The binder covers a patch of helix and loop on a DUF1488 domain-containing protein from Pseudomonadota. The helices present aromatic and charged side chains, while the loop includes two glycines followed by a proline.

Target sequence: MMAGTKLLLETLRLADGGRVVCEVSAPDGSRAVSVIEASFFEEFIGGPKAEMTPQRQSRIVRENMGYLESEAERLWRQGARELVIR

Starting binder, a nanobody (VHH): QVQLQESGGGLVQPGGSLRLSCTASESLSSLAVVGWYRQISGKERELVARIFIRFGTADYSDSVKGRFTITRDNTKNTVYLQMNSLKRGDTAVYYCNARPRGSSPGDFIWGQGTQVTVSS

The two are predicted to dock like this:
Amino acid sequence: MMAGTKLLLETLRLADGGRVVCEVSAPDGSRAVSVIEASFFEEFIGGPKAEMTPQRQSRIVRENMGYLESEAERLWRQGARELVIR
Amino acid sequence: QVQLQESGGGLVQPGGSLRLSCTASESLSSLAVVGWYRQISGKERELVARIFIRFGTADYSDSVKGRFTITRDNTKNTVYLQMNSLKRGDTAVYYCNARPRGSSPGDFIWGQGTQVTVSS
Repeated sequence: MMAGTKLLLETLRLADGGRVVCEVSAPDGSRAVSVIEASFFEEFIGGPKAEMTPQRQSRIVRENMGYLESEAERLWRQGARELVIR
Repeated sequence: QVQLQESGGGLVQPGGSLRLSCTASESLSSLAVVGWYRQISGKERELVARIFIRFGTADYSDSVKGRFTITRDNTKNTVYLQMNSLKRGDTAVYYCNARPRGSSPGDFIWGQGTQVTVSS
């Protein structure tokens, strides 16, 4: 049975520029790198005084895994091997 | 600049219901988040509920969970706050706010407010 693309949350780390890097398990079983850009997280700034903290970024990733995995799979199937999600 | 118009406030008895409307001057798809805040007399403005437009997810303050529901109608560029089981402590001026997509994270637009009074 083919497995879908899955975020490997144990690999999640912060990167420069407000980005988050997390490895994925690709449909062929190989690993790829997803880079979640700051612009994705900016969609979740909900109030005028809110700050985007690392803890909040981690929570957003966990709460939106379905979307992120779907986007990672789309990019992988289009031939990308560094999966940039915006 | 997007403009927001609230409506639906008024006087209601405890246990009653009201629906607030926030109509945007542009498509809701141009907004990242739309929220309802309230200012109880003598207190700072506080979050009531908000909806993140791209993902359709909503947040609620603990004081309104289970009683209030935020929804939207994209065809009318309107976000609603359904308020059920109203209590005297819900008396406040209710404000709609929003942040346009692609704007600076702090660029929130506010409506003028609508009064909700819960009193017998």

All structures and outcomes here are computed predictions, with nothing measured in the lab. Numbering is sequential along each chain, and residues belong to the binder unless marked as the target's.

The starting design is our first baseline. Its three binding loops, CDR1, CDR2 and CDR3, all touch the target, as does framework Y37. A variant's mutations are carried forward only if it improves on the baseline.

## Variant 1: positions 32 and 52

The predicted outcome of A32->D/F52->L is a large loss of binding. In the baseline, A32 grazes target E43 and F52 rests against target F44 and G46. The variant cannot be placed reliably, so its contacts are unknown. Aspartate may repel the nearby glutamate, and leucine may cover less surface than the ring.

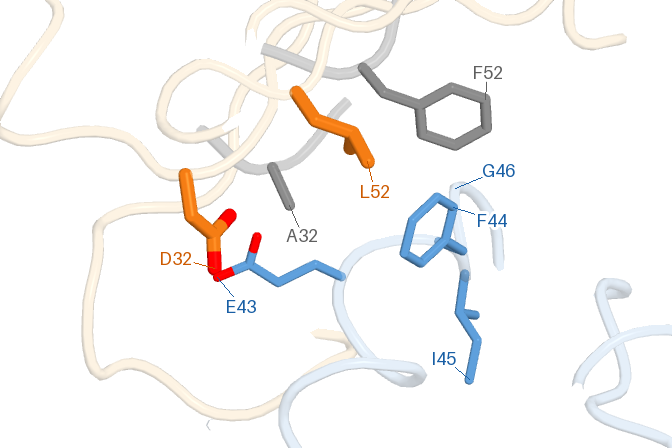
F52->L and A32->D near target E43, F44 and G46, with old side chains gray, new ones orange and target residues blue. Each close-up shows one of several predicted models, with close polar atoms joined by dashes; the text goes by what most predictions agree on, which may be fewer bonds.

## Variant 2: positions 54 and 105

With R54->S/P105->L, the binder is predicted to grip the target far worse. R54 lies against target E43 and hydrogen-bonds to target Y67 and the backbone of target R86, while P105 touches target I45. No dependable complex emerges, but serine is probably too short to replace arginine's bonds.

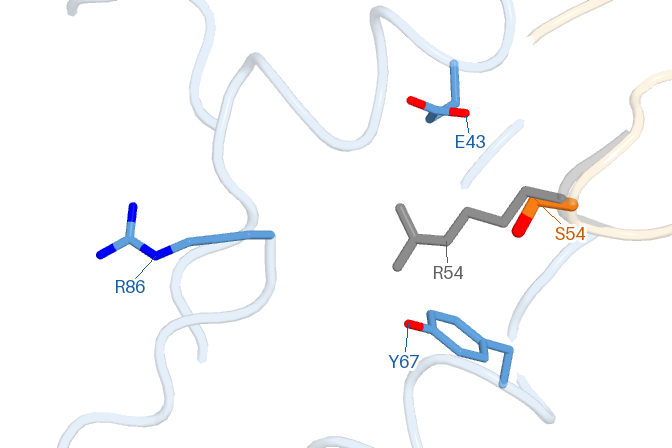
R54->S overlaid on the baseline pose, near target E43, Y67 and R86.

## Variant 3: positions 52, 99 and 101

Bearing F52->Q/R99->Y/R101->Y, the binder is expected to bind far less strongly. R99 donates hydrogen bonds to the backbone of target E42 and I45, and R101 forms a salt bridge with target E43. The new arrangement is uncertain, but removing both charges and the F52 ring plausibly weakens several attachments together.

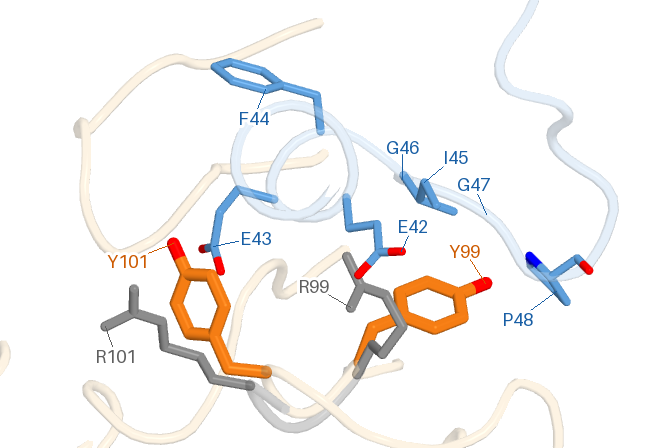
R99->Y and R101->Y overlaid on the baseline pose, along target E42 to P48.

## Variant 4: positions 55 and 97

The computed outcome of F55->L/N97->V is a large loss of binding. F55 nestles among target F40, E43, F44 and Y67, whereas N97 only brushes target P48. Leucine may fill that largely aromatic site poorly, although there is no trustworthy structure to show it.

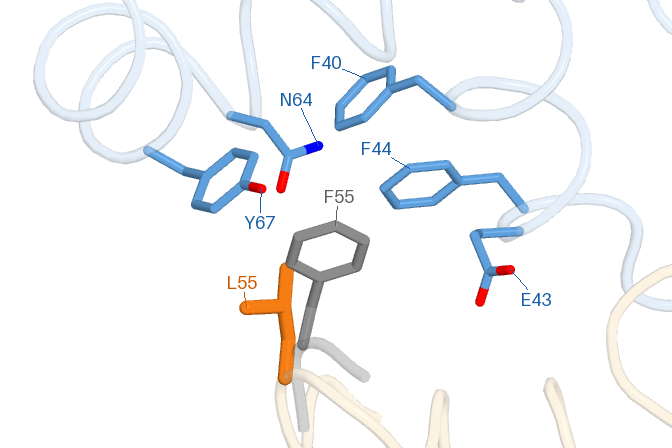
F55->L overlaid on the baseline pose, among target F40, E43, F44 and Y67.

## Variant 5: positions 97 and 105

With N97->L/P105->S, the modelled binder grips the target better. L97 lightly touches target G46 as well as P48, and S105 keeps proline's contact with target I45. The clearer changes are elsewhere: framework E44 gains a salt bridge with target K49, and R50 bonds to the backbone of target G46. The benefit may therefore come from a shift in how the binder sits. This variant becomes the baseline.

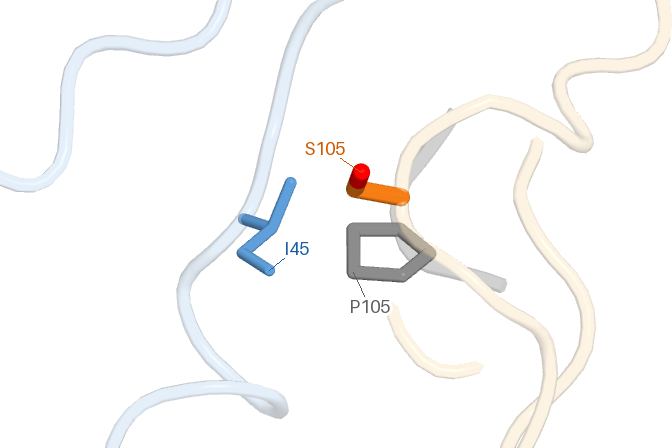
P105->S beside target I45.

## Variant 6: positions 32, 33 and 108

Bearing A32->S/V33->T/F108->Y, the binder is predicted to bind less strongly. S32 makes fuller contact with target E43, and T33 and Y108 add hydrogen bonds to the backbone of target I45 and G47, respectively. However, target I45 loses its bond from R99 and its packing with binder positions 105 and 108. New hydrogen bonds need not outweigh what is lost around them.

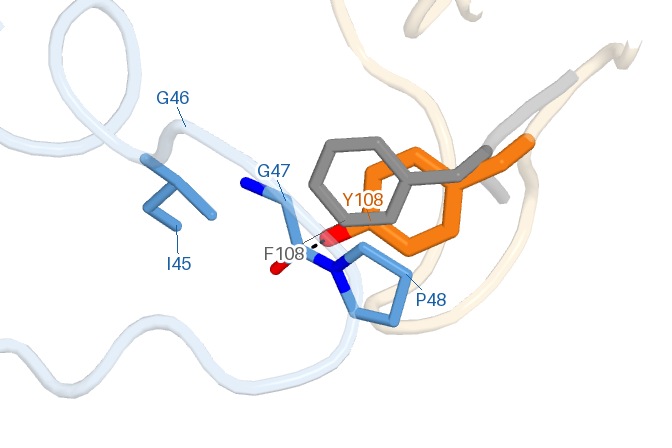
F108->Y beside target I45 to P48.

## Variant 7: positions 52, 97 and 105

The predicted outcome of F52->Y/L97->N/S105->G is a loss of binding. Y52 bonds to target R56 but leaves target G46, while N97 and G105 only skim the target loop. Y37 regains a backbone bond to target G46, but the E44 and R50 interactions gained in variant 5 disappear, possibly because position 97 reverts to asparagine.

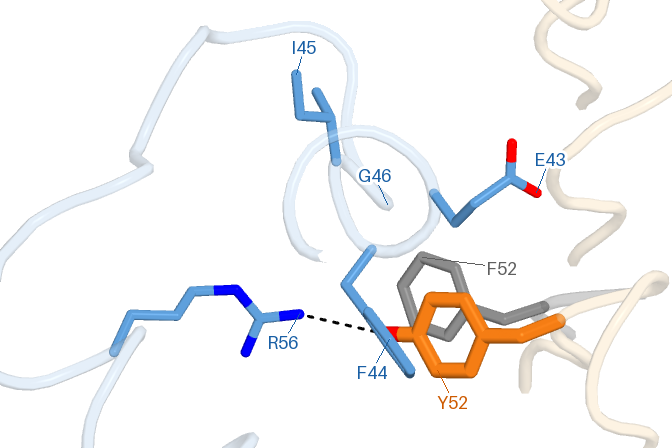
F52->Y near target F44, G46 and R56.

## Variant 8: positions 33, 52 and 108

With V33->Q/F52->V/F108->L, the binder is expected to grip far worse. Q33 bonds to the backbone of target F44, V52 meets target E43 and F44, and L108 retains only target P48. All three positions, along with R50, let go of target G46, and the E44 salt bridge breaks. Uncovering the glycine loop is a likely cost.

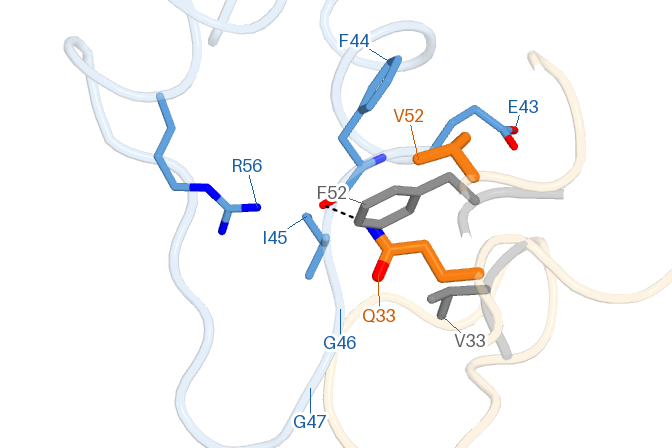
F52->V and V33->Q near target E43 to G47.

## Variant 9: positions 55, 97 and 105

Bearing F55->Y/L97->E/S105->R, the modelled binder binds far less strongly. Its placement is unresolved, leaving several possible causes: a hydroxyl crowding the aromatic site, a carboxylate near target G46 and P48, or a bulky arginine against target I45.

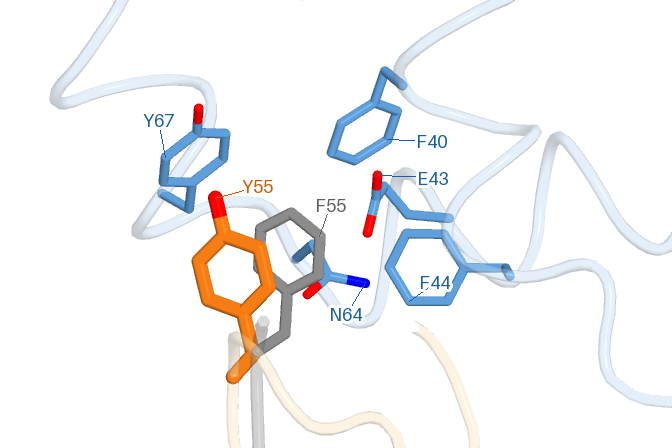
F55->Y overlaid on the baseline pose, among target F40, F44 and Y67.

## Variant 10: positions 33 and 107

The computed outcome of V33->I/D107->E is a large loss of binding. V33 sits against target G46, while D107 has no stable partner on the target. Glycine allows a very close approach, so even one extra carbon at position 33 may be too much, though no reliable complex confirms this.

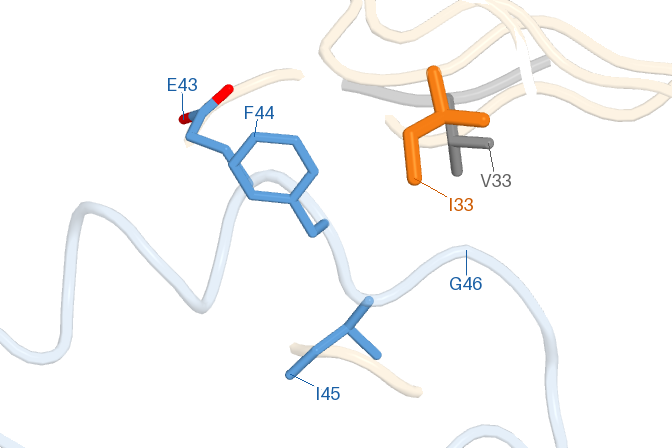
V33->I near target E43 to G46.

## Variant 11: positions 54, 59 and 101

With R54->L/D59->E/R101->M, the binder is predicted to grip far worse. D59 only grazes target R56 and R59, whereas both binder arginines engage target E43. The new contacts are unknown, but leucine and methionine cannot supply those arginines' charges or side-chain hydrogen bonds.

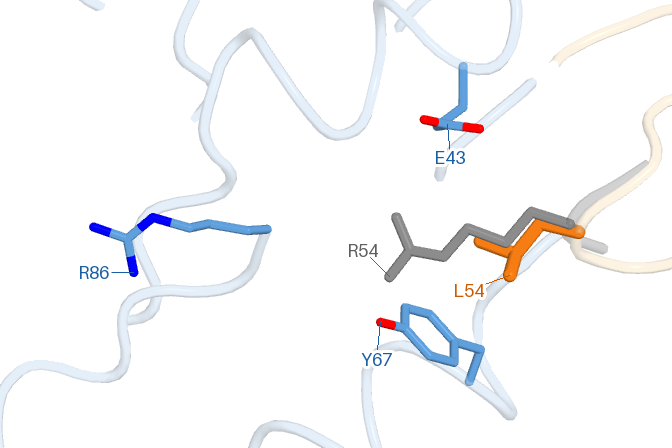
R54->L overlaid on the baseline pose, near target E43, Y67 and R86.

## Variant 12: positions 52, 55 and 108

Bearing F52->Y/F55->D/F108->L, the binder is expected to bind far less strongly. These phenylalanines together cover target F44 to P48, and without them no convincing fit appears. Aspartate looks especially unsuitable, since it brings negative charge to an aromatic site bordered by target E43.

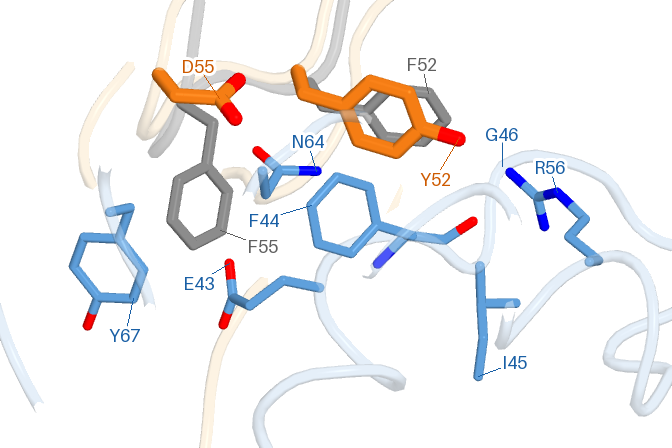
F52->Y and F55->D overlaid on the baseline pose, near target E43, F44, R56 and Y67.

## Variant 13: positions 99, 101 and 108

The predicted outcome of R99->G/R101->K/F108->L is a large loss of binding. G99 gives up the backbone bonds to target E42 and I45, and L108 reaches only target G47 and P48. K101 stays positive yet loses the salt bridge with target E43, suggesting that reach and geometry matter alongside charge.

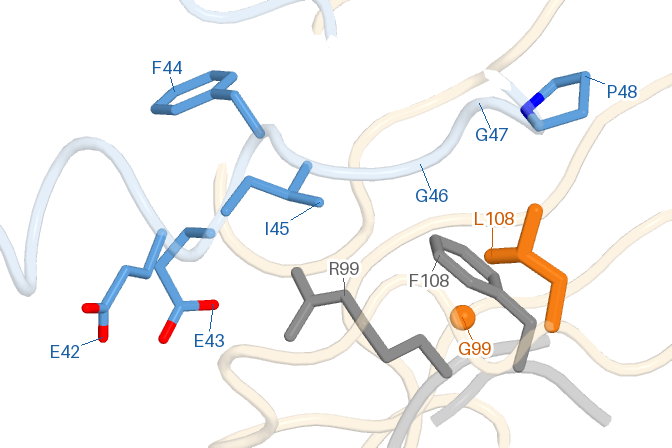
F108->L and R99->G along target E42 to P48.

## Variant 14: positions 54, 55 and 105

With R54->Y/F55->L/S105->N, the modelled binder grips far worse. Both CDR2 residues that meet target Y67 change, as does the serine against target I45. The resulting geometry is uncertain, but disruption of the CDR2 contacts would agree with variants 2 and 4.

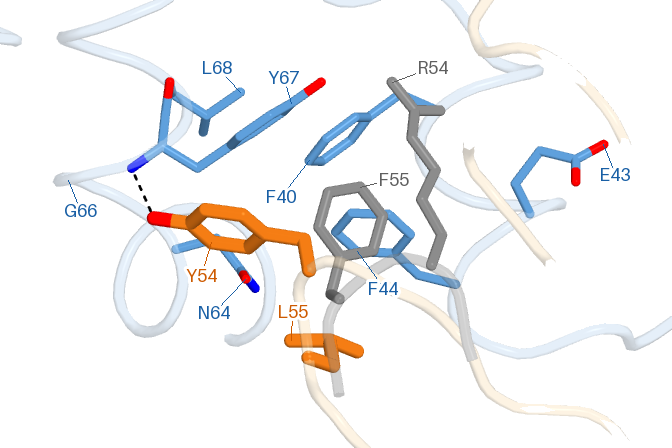
F55->L and R54->Y near target F40, E43, F44 and Y67.

## Variant 15: positions 99, 101 and 108

Bearing R99->T/R101->G/F108->Y, the binder is predicted to bind far less strongly. It finds no well-defined position on the target. As in variants 3 and 13, both CDR3 arginines are gone, and their short replacements probably cannot reach target E42 and E43.

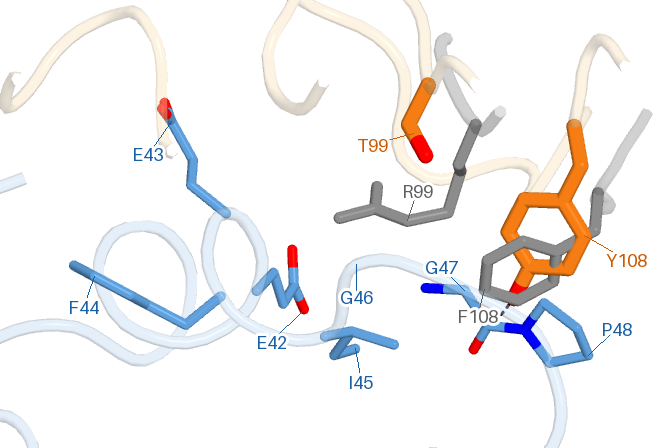
F108->Y and R99->T along target E42 to P48.

## Variant 16: positions 32, 101 and 108

The computed outcome of A32->I/R101->L/F108->W is a large loss of binding. Leucine cannot form the salt bridge with target E43, isoleucine may crowd that same residue, and tryptophan may be too large against the target loop. Without a dependable structure, these explanations remain tentative.

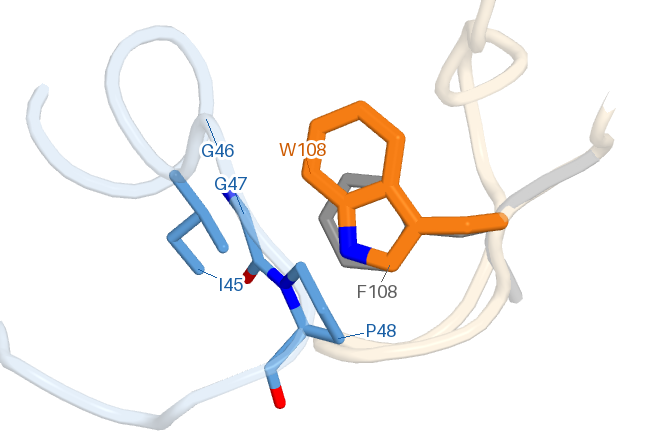
F108->W overlaid on the baseline pose, beside target I45 to P48.

## Variant 17: positions 50, 107 and 108

With R50->P/D107->E/F108->Y, the binder is expected to grip the target better. P50 still touches target G46. It gives up arginine's backbone bond there, but also removes a positive charge near target R56, plausibly easing repulsion. Y108 covers just target G47 and P48, where framework Y37 and W110 add packing, while S105 leaves target I45. Like aspartate before it, E107 makes no lasting contact. All three mutations enter the baseline.

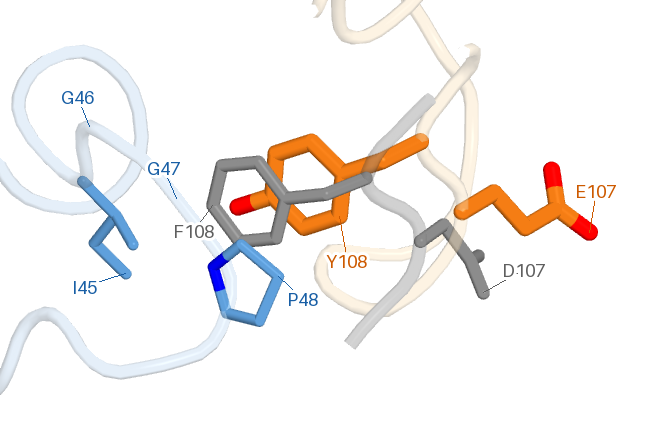
F108->Y and D107->E, shown with target I45 to P48.

## Variant 18: positions 33, 57 and 105

Bearing V33->T/T57->S/S105->G, the binder is predicted to bind more strongly. Threonine, similar in size to valine, stays against target G46 and adds a hydrogen bond to the backbone of target I45. S57 still grazes target F44, and position 105 remains free of the target. Y108 gains a backbone bond to target G47 and L97 settles against target P48, although F52 leaves target G46 and R99 loses its bond to target I45.

This variant becomes the baseline. T33 and Y108 also occur together in variant 6, so their value appears to depend on the accompanying residues.

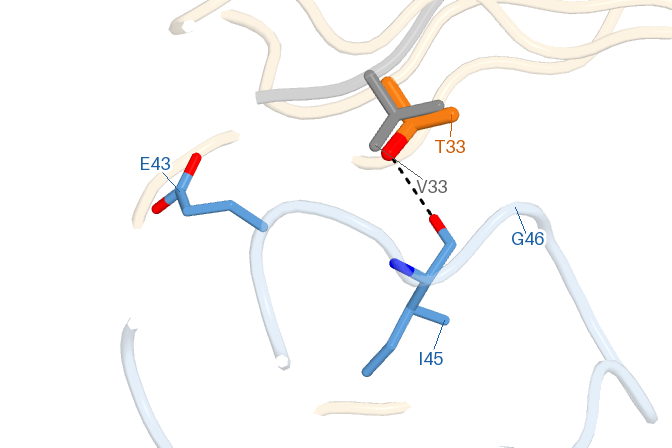
V33->T near target E43, I45 and G46.

## Variant 19: positions 54, 57 and 108

The predicted outcome of R54->H/S57->D/Y108->R is a large loss of binding. No clear binding mode remains. Histidine probably lacks the reach of R54, aspartate puts a charge near target F44, and arginine removes the ring covering target G47 and P48.

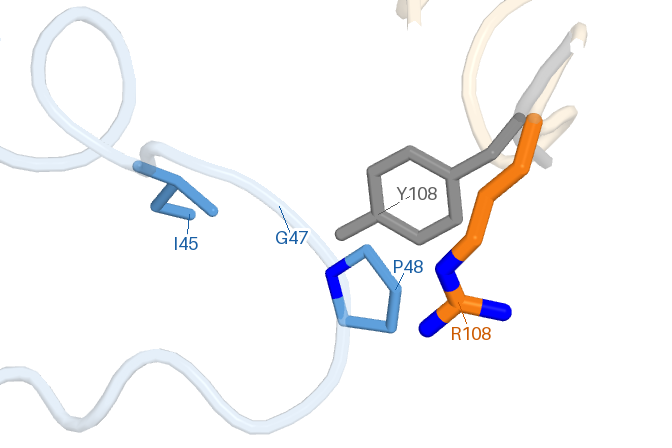
Y108->R overlaid on the baseline pose, near target I45, G47 and P48.

## What this target wants from a binder

The best design is variant 18, predicted to bind far better than the start. It carries V33->T/R50->P/T57->S/N97->L/P105->G/D107->E/F108->Y.

Final sequence: QVQLQESGGGLVQPGGSLRLSCTASESLSSLATVGWYRQISGKERELVAPIFIRFGSADYSDSVKGRFTITRDNTKNTVYLQMNSLKRGDTAVYYCLARPRGSSGGEYIWGQGTQVTVSS

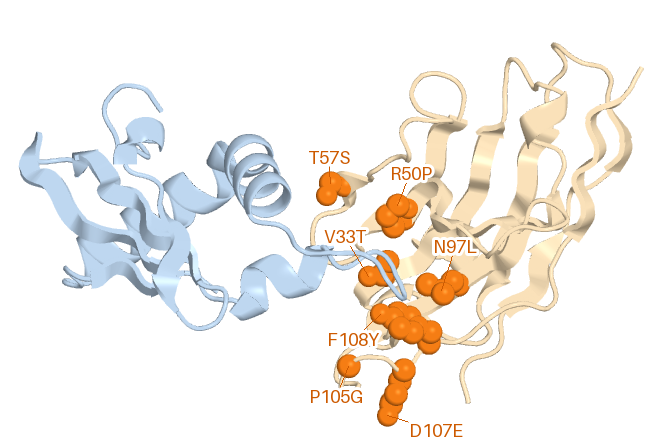
The final complex, with the target pale blue, the binder pale orange and side chains that differ from the start as orange spheres.

Because every variant combines mutations, preferences at single positions are inferences. On the helical surface, the predictions favor phenylalanines at binder positions 52 and 55, both against target F44, with F55 also meeting target F40 and Y67. They favor long, positive hydrogen-bond donors nearby: R54 for target Y67 and R86, R99 for the backbone of target E42, and R101 for target E43.

Along the target's glycine loop, the predictions favor close packing and backbone hydrogen bonds. Compact T33 and P50 meet target G46, while Y37, L97, Y108 and W110 gather around target P48. Acidic residues complete the final interface, with binder E44 pairing with target K49 and binder D59 with target R56 and R59.

The predictions argue against replacing the three interface arginines or the two CDR2 phenylalanines, enlarging position 33, or moving beyond phenylalanine or tyrosine at 108. Positive charge at position 50, close to target R56, is probably also best avoided.